# Fitting a minibinder to an Acinetobacter thioesterase domain

A glutamate in a surface loop was the most distinctive residue of this site, offering both a charged side chain and accessible backbone atoms. It belonged to the target, a thioesterase domain-containing protein from Acinetobacter. The binder was a 91-residue minibinder.

Target sequence: MSEQYLDPFAQFLGIDITFKSFEKSIAELSIQPQHLNVLGTVHGAVIFAIADASFARACNAGEDLFIGMQTEIRYMGQVKGKRLIATAKLIGGSKKLAHYQVEISDELGSNVAFFTATAFKLEKR

Starting binder sequence: GEIELTEEEKKAFKMAKALEKAAKEGKPGSKEFREKIKKAFGIPDDEEILDKLSEVATIFKRMMVENPGSKKIKKAYKVAAEMYKDFKENQ

Predicted structure:
Amino acid sequence: MSEQYLDPFAQFLGIDITFKSFEKSIAELSIQPQHLNVLGTVHGAVIFAIADASFARACNAGEDLFIGMQTEIRYMGQVKGKRLIATAKLIGGSKKLAHYQVEISDELGSNVAFFTATAFKLEKR
Amino acid sequence: GEIELTEEEKKAFKMAKALEKAAKEGKPGSKEFREKIKKAFGIPDDEEILDKLSEVATIFKRMMVENPGSKKIKKAYKVAAEMYKDFKENQ
């Protein structure tokens, strides 16, 4: 694990953060049998998990702490490759809010899902 | 100026170049093409071809995020991703 992010669920799934900044992040997952549903396709919960992991890593990349307050995911297509890739990008914000989009694809460029989120900045002194 | 590439990235470009050359010279998925690719990648079995192509495509997709204007990286990505698709369809 190159970048240690204390997210035990992401670690359990094998999600790795391969690029991070407040403006964007990349999360990657090598697809394994435990990530599949009974039909042999990638589980929607796994797709949500990698999207959420990339979002959380981006909004918490700096010194401020954020917590997710809203998410939405639209599942748009099947994975055809062997890896999931989630790319989070900051799309707006205010003093207390940061808004992100996350594009979820495979290494082949398949359009797997689109995710949006709003993070709320926690108070610190 | 020159970009310092990781050893992984250097290997990925070497593989993409070999794939591009092989695609110009033969049919993807043929026995001869599979043997060329296995030799170029240093792998023993056909089953590992898709794994290696997936690995190469992933490296370039990551590099495209970090270097969005690079035509060289985008071209290398397309070679690897298209070869994966062709190989899977001809399995």

All structures and outcomes described here were computed, and none was measured in a laboratory.

That glutamate, target Glu107, shared its loop with Leu108 and Gly109. Nearby lay a second target loop, from Lys80 to Lys82, and strands carrying Phe19, Lys24, Ile26, Glu28, Arg83 and Ile85. Binder helix 3 reached across the strands and loops, while helix 4 met the loops. Each mutant was made from, and compared with, the parent sequence, meaning the best design up to that point.

## Mutant 1: T58E

Binder Thr58, in helix 3, lay against target Arg83 and hydrogen-bonded to it. As far as binding the target went, T58E was predicted to be severely detrimental, and it was dropped.

The mutant could not be placed reliably on the target. Glutamate might seem a natural partner for arginine, but target Glu28 and Glu107 were also nearby, so the longer, acidic side chain may have met crowding or repulsion.

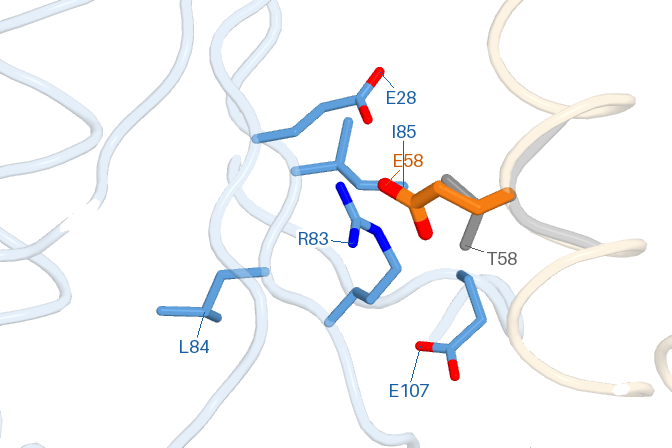
T58E overlaid on the parent's pose near target Glu28, Arg83 and Glu107, with the old side chain gray, the new one orange and target residues blue. Throughout, dashed lines are the polar contacts of just the one model drawn; the text goes by what most predictions agree on, which may be fewer bonds.

## Mutant 2: S54Y

Binder Ser54, in helix 3, touched target Lys82 and Glu107 and hydrogen-bonded to the glutamate. S54Y left the predicted hold on the target far looser, and serine stayed.

No dependable binding arrangement emerged. Tyrosine kept a hydroxyl group, but on the end of a large ring that probably did not fit the space serine had occupied.

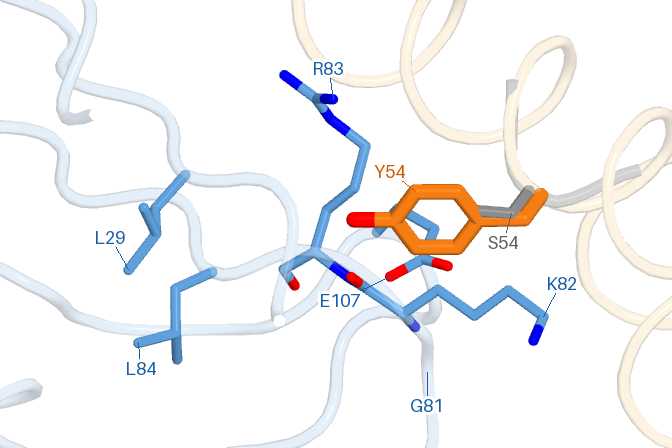
S54Y overlaid on the parent's pose near target Lys82, Arg83 and Glu107.

## Mutant 3: Y77H

Binder Tyr77, in helix 4, rested on target Glu107 and hydrogen-bonded to the backbone of Glu107, Leu108 and Gly109. With Y77H in place, the binder was predicted to outbind its parent by a wide margin, and this became the parent sequence.

His77 kept only the backbone bond to Glu107 and now leaned on Leu108. Binder Arg62 settled against target Glu28, while binder Lys61 left Glu107. The smaller ring may have let the helices seat more comfortably, outweighing the lost hydrogen bonds.

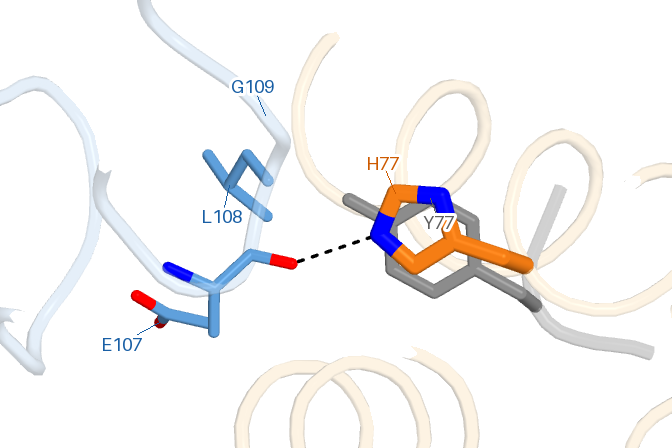
Y77H beside target Glu107, Leu108 and Gly109.

## Mutant 4: Y84F

Binder Tyr84, in helix 4, contacted target Gly81, Lys82 and Leu108. With Y84F installed, the design was expected to be an equivalent binder, and the parent sequence was retained.

Phenylalanine touched the same residues, suggesting that the ring supplied the contact and the hydroxyl added little in this background.

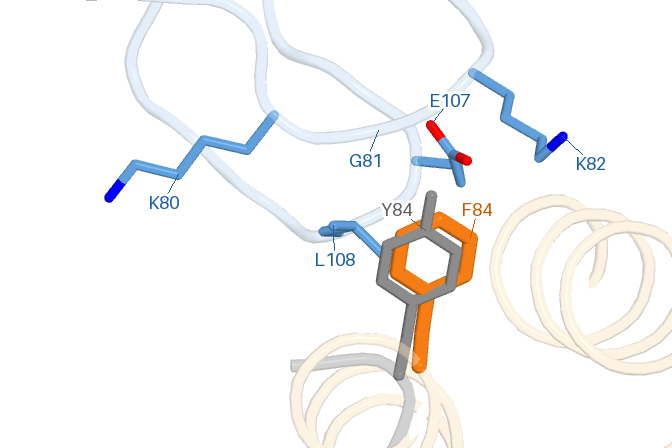
Y84F among target Gly81, Lys82 and Leu108.

## Mutant 5: A81I

Binder Ala81, in helix 4, sat against target Leu108. The short version for A81I was likely worse binding, so alanine was kept.

Isoleucine still touched Leu108, but binder His77 no longer did. Binder Arg62 shifted from its packing with target Glu28 toward Thr18, away from Arg83, and binder Thr58 regained a hydrogen bond to Arg83. The branched side chain may have acted as a wedge that disturbed both helices.

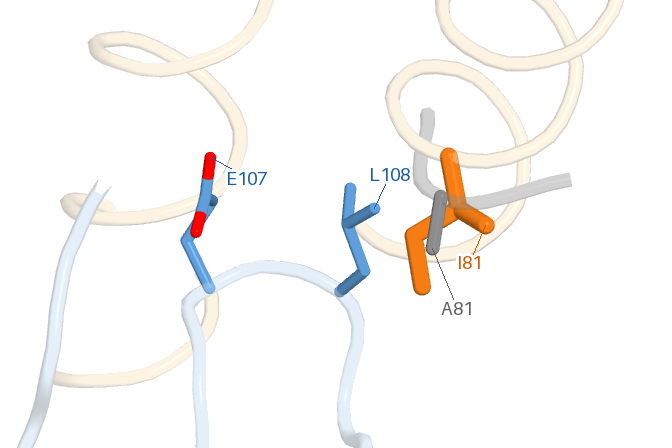
A81I next to target Glu107 and Leu108.

## Mutant 6: K88M

Binder Lys88, late in helix 4, hydrogen-bonded to the backbone of target Lys80. The modelled interaction with the K88M variant was essentially unaffected, and the change was not adopted.

Methionine found no lasting contact. The lysine's bond was probably worth little, as is common at an edge where water competes.

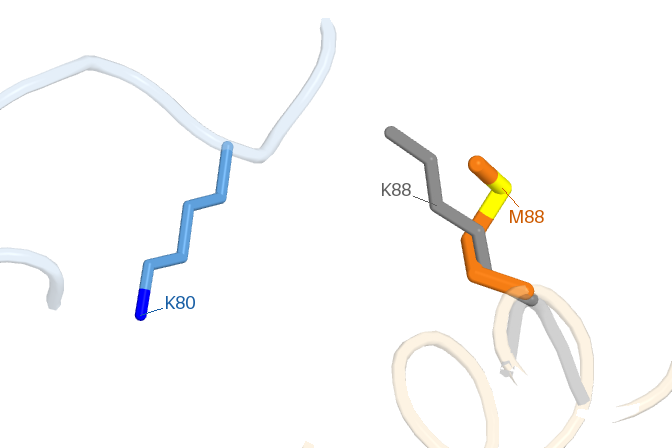
K88M near target Lys80.

## Mutant 7: D51N/S54R/A57L/Y84Q

Binder Asp51 formed a salt bridge with target Lys82, Ser54 bonded to Glu107, and Ala57 touched Glu107. Binder Tyr84 covered Gly81, Lys82 and Leu108. For predicted binding, D51N/S54R/A57L/Y84Q was strongly detrimental, and the set was discarded.

The position of the binder became uncertain. These changes removed a negative charge, enlarged two small residues and took away an aromatic ring. Any of them could have contributed, and their effects could not be separated.

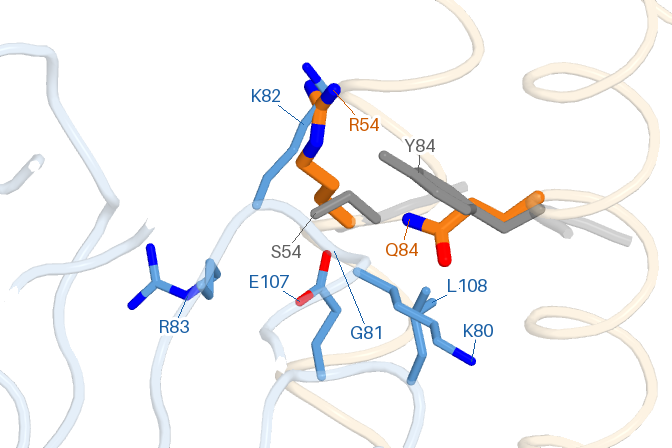
Y84Q and S54R overlaid on the parent's pose near target Lys82, Glu107 and Leu108.

## Mutant 8: S54K/A57P/R62L/Y84A

Binder Ser54 and Ala57 both met target Glu107, Tyr84 lay between the target loops, and Arg62 paired with Glu28 despite the like charge of nearby Arg83. S54K/A57P/R62L/Y84A left the computed hold much looser, and the parent sequence stood.

Modelling gave no trustworthy complex. Proline tends to disrupt a helix, leucine cannot form a salt bridge, alanine lacks a ring, and lysine is far longer than serine. No single change could be assigned the blame.

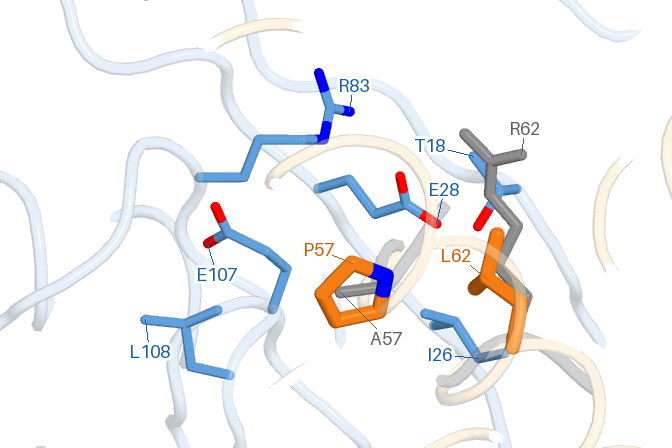
R62L and A57P overlaid on the parent's pose near target Glu28, Arg83 and Glu107.

## Mutant 9: T58N

In the parent sequence, binder Thr58 rested against target Arg83. With T58N in place, the binder was predicted to underperform its parent badly, so threonine remained.

This mutant lacked a credible placement. Because neutral asparagine fared poorly too, charge alone could not explain position 58. Threonine's compact, partly nonpolar shape seemed the likelier requirement.

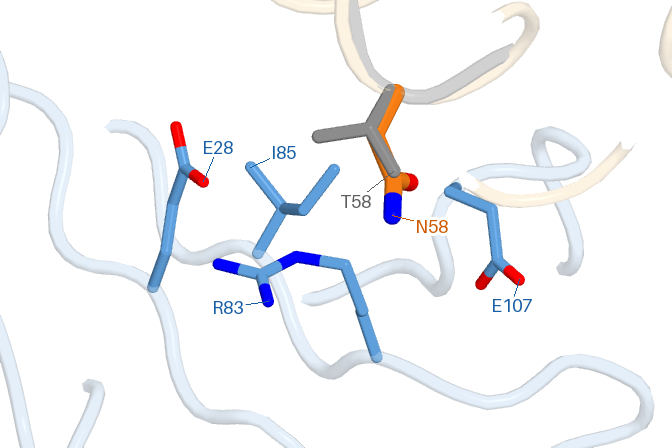
T58N overlaid on the parent's pose near target Arg83 and Ile85.

## Mutant 10: K88Y

Binder Lys88 reached the backbone of target Lys80. With K88Y installed, the prediction was for a comparable binder, and the parent sequence was unchanged.

Like methionine, tyrosine made no persistent contact, which supported reading this position as peripheral.

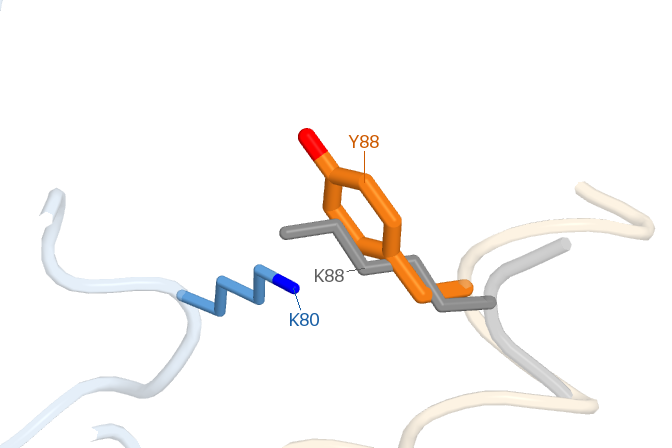
K88Y near target Lys80.

## Mutant 11: S54V

Binder Ser54 lay against target Lys82 and offered its hydroxyl to Glu107. In short, S54V likely meant much worse binding, and it was set aside.

Valine touched both residues but could not make the hydrogen bond. Binder Tyr84 also lost target Gly81, and binder Arg62 drew away from Arg83. Covering a carboxylate with a branched, nonpolar group, without replacing its polar partner, was probably costly.

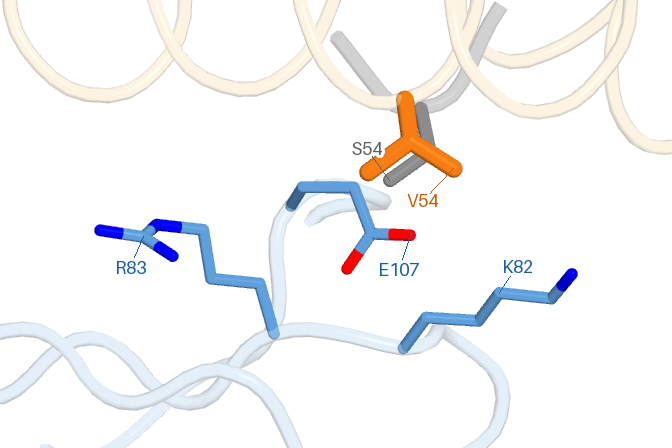
S54V beside target Lys82, Arg83 and Glu107.

## Mutant 12: K61Q

Binder Lys61, in helix 3, lay across target Ile85. The predicted interaction suffered with K61Q, and lysine was retained.

Glutamine kept that contact and added a hydrogen bond to target Ser105, but the backbone bond between binder Val65 and target Lys24 disappeared. A polar amide may have suited the Ile85 surface less well than lysine's longer hydrocarbon stem.

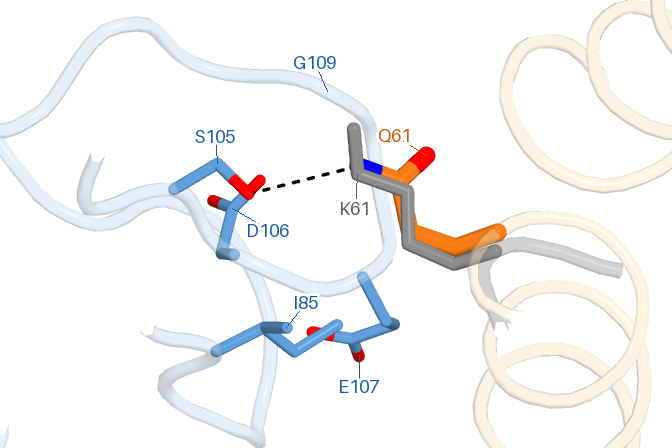
K61Q near target Ile85, Ser105 and Glu107.

## Mutant 13: S54D

Binder Ser54 sat between target Lys82 and Glu107, bonded to the latter. Where binding was concerned, S54D was computed to be highly detrimental, and it was not kept.

The complex could not be modelled with confidence. Aspartate presumably set a negative charge against Glu107 where serine had donated a hydrogen bond. Together with tyrosine and valine, it suggested a need for a side chain that was both small and a donor.

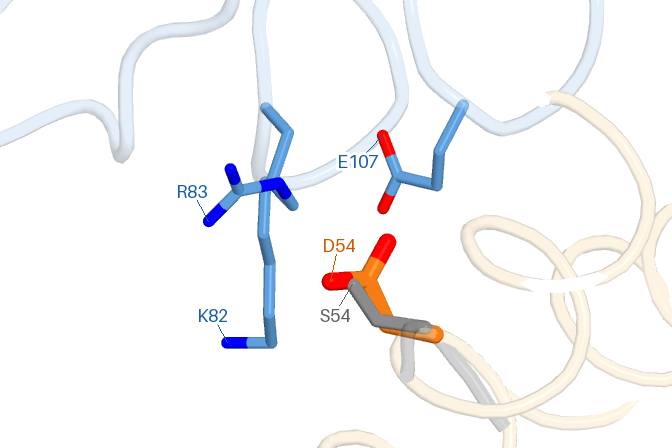
S54D overlaid on the parent's pose near target Lys82 and Glu107.

## Mutant 14: V65Y

Binder Val65, in helix 3, touched target Lys24, Ile26 and Thr87, with a backbone hydrogen bond to Lys24. V65Y left the predicted hold about as it was, and valine stayed.

Tyrosine kept Ile26 and Thr87 but lost Lys24, and binder Lys88 released target Lys80. This spot apparently had room for a ring without rewarding one.

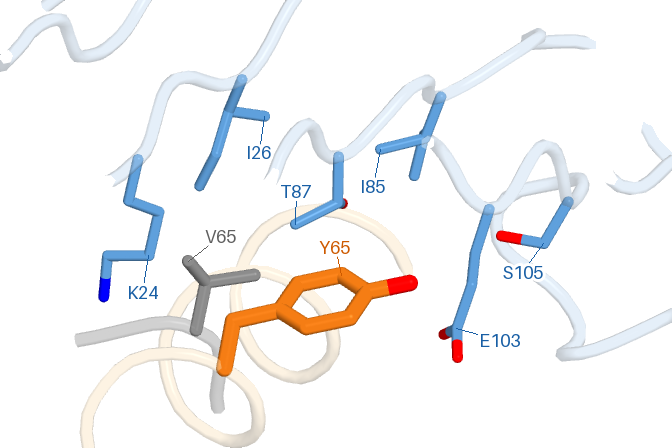
V65Y near target Lys24, Ile26 and Thr87.

## Mutant 15: K85R

Binder Lys85, in helix 4, had no stable target contact in the parent sequence. With K85R in place, the binder appeared in the model to outbind its parent, and the change was carried forward.

Arginine hydrogen-bonded to the backbone of target Leu108. Binder Lys61 returned to Glu107, while binder Lys88 lost its bond to Lys80. The reach of the guanidinium group probably helped fasten helix 4 to the loop.

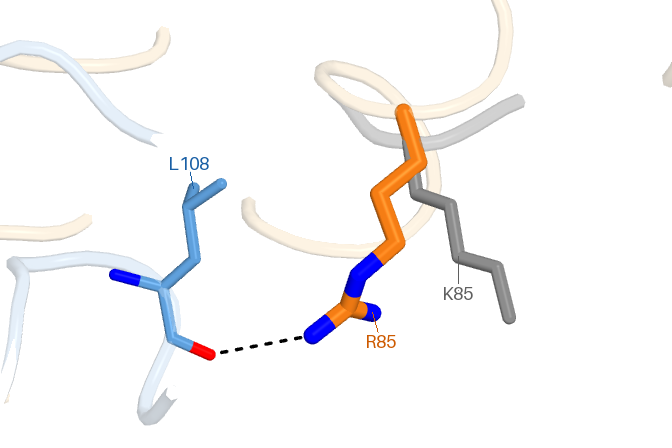
K85R beside target Leu108.

## Mutant 16: Y84F

Binder Tyr84 still touched target Gly81, Lys82 and Leu108, now with Arg85 as its neighbor. With Y84F installed here, the design was expected to be an inferior binder, and it was not adopted.

The ring's contacts were unchanged. Binder Arg85 gained packing against Leu108 and Lys88 recovered its bond to Lys80, but binder Glu47 lost a salt bridge with Lys82, and Lys61 left Glu107. Those losses may explain why a previously neutral change now carried a cost.

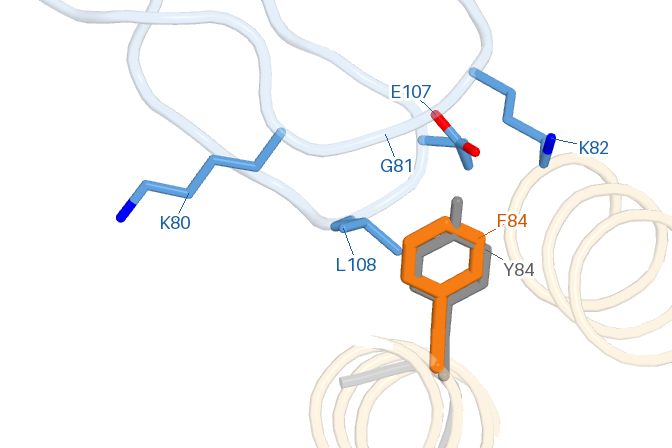
Y84F among target Lys80, Gly81, Lys82 and Leu108.

## Mutant 17: I49L/K61F/E66L/Y84F

In binder helix 3, Ile49 had no regular target contact, Lys61 touched Ile85 and Glu107, and Glu66 only grazed Phe19 and Lys24. Binder Tyr84 met Gly81, Lys82 and Leu108. The short version for I49L/K61F/E66L/Y84F was likely better binding, and all four changes entered the parent sequence.

Phe61 covered target Ile85, Ser105 and Gly109, and Leu66 nestled against Phe19 and Ile26. Leu49 stayed off the interface, and Phe84 kept tyrosine's partners. Binder Arg85 gained packing with Leu108, Lys88 bonded to Lys80 again, and Arg62 moved clear of Arg83.

Better burial of the nonpolar strand surface was a plausible cause. Y84F alone had not helped, but none of the other changes was tested singly, so the credit belonged to the set.

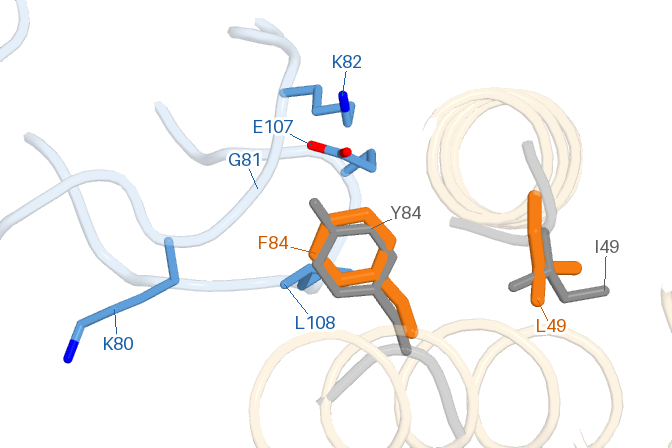
Y84F and I49L, shown with target Gly81, Lys82 and Leu108.

## Mutant 18: I73V

Binder Ile73, in helix 4, made no sustained contact with the target. The computed interaction was unaffected by I73V, and isoleucine was kept.

Valine also stayed clear of the target, so removing a methyl group probably changed little at the interface.

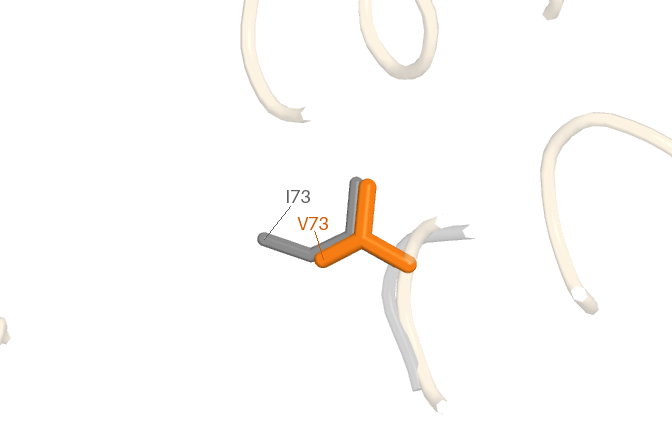
I73V, with no target residue close enough to be drawn.

## The resulting design

Mutant 17 was the best design overall, carrying I49L/K61F/E66L/Y77H/Y84F/K85R. It had a confidently modelled interface and was predicted to bind far better than the starting sequence.

Final binder sequence: GEIELTEEEKKAFKMAKALEKAAKEGKPGSKEFREKIKKAFGIPDDEELLDKLSEVATIFFRMMVLNPGSKKIKKAHKVAAEMFRDFKENQ

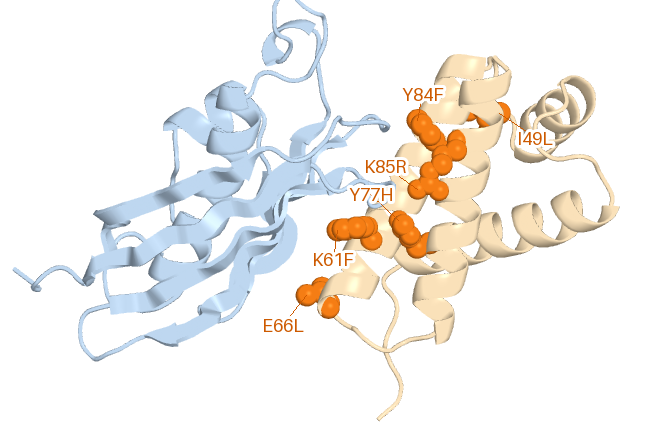
The whole final complex, with the target pale blue, the binder pale orange and side chains that differ from the start as orange spheres.

## What this target wanted from a binder

Around target Glu107 and Leu108, the predictions favored a close fit and well-placed hydrogen bonds. This meant serine at binder position 54, histidine over tyrosine at 77, alanine over isoleucine at 81, and arginine over lysine at 85. On target Arg83, they favored threonine at binder position 58.

Across the strands, the preferred design set binder Phe61, Val65 and Leu66 against target Ile85, Ile26 and Phe19, although Phe61 and Leu66 were supported only as part of a group. It also kept Ala57 beside Glu107, an aromatic ring at 84, and salt bridges from binder Glu47 and Asp51 to target Lys82 and from binder Arg62 to target Glu28. The separate value of these features was not established. Binder positions 65, 73 and 88 tolerated the changes tried.

The predictions argued against bulky, nonpolar or acidic replacements at binder position 54, glutamate or asparagine at 58, glutamine at 61 and extra bulk at 81.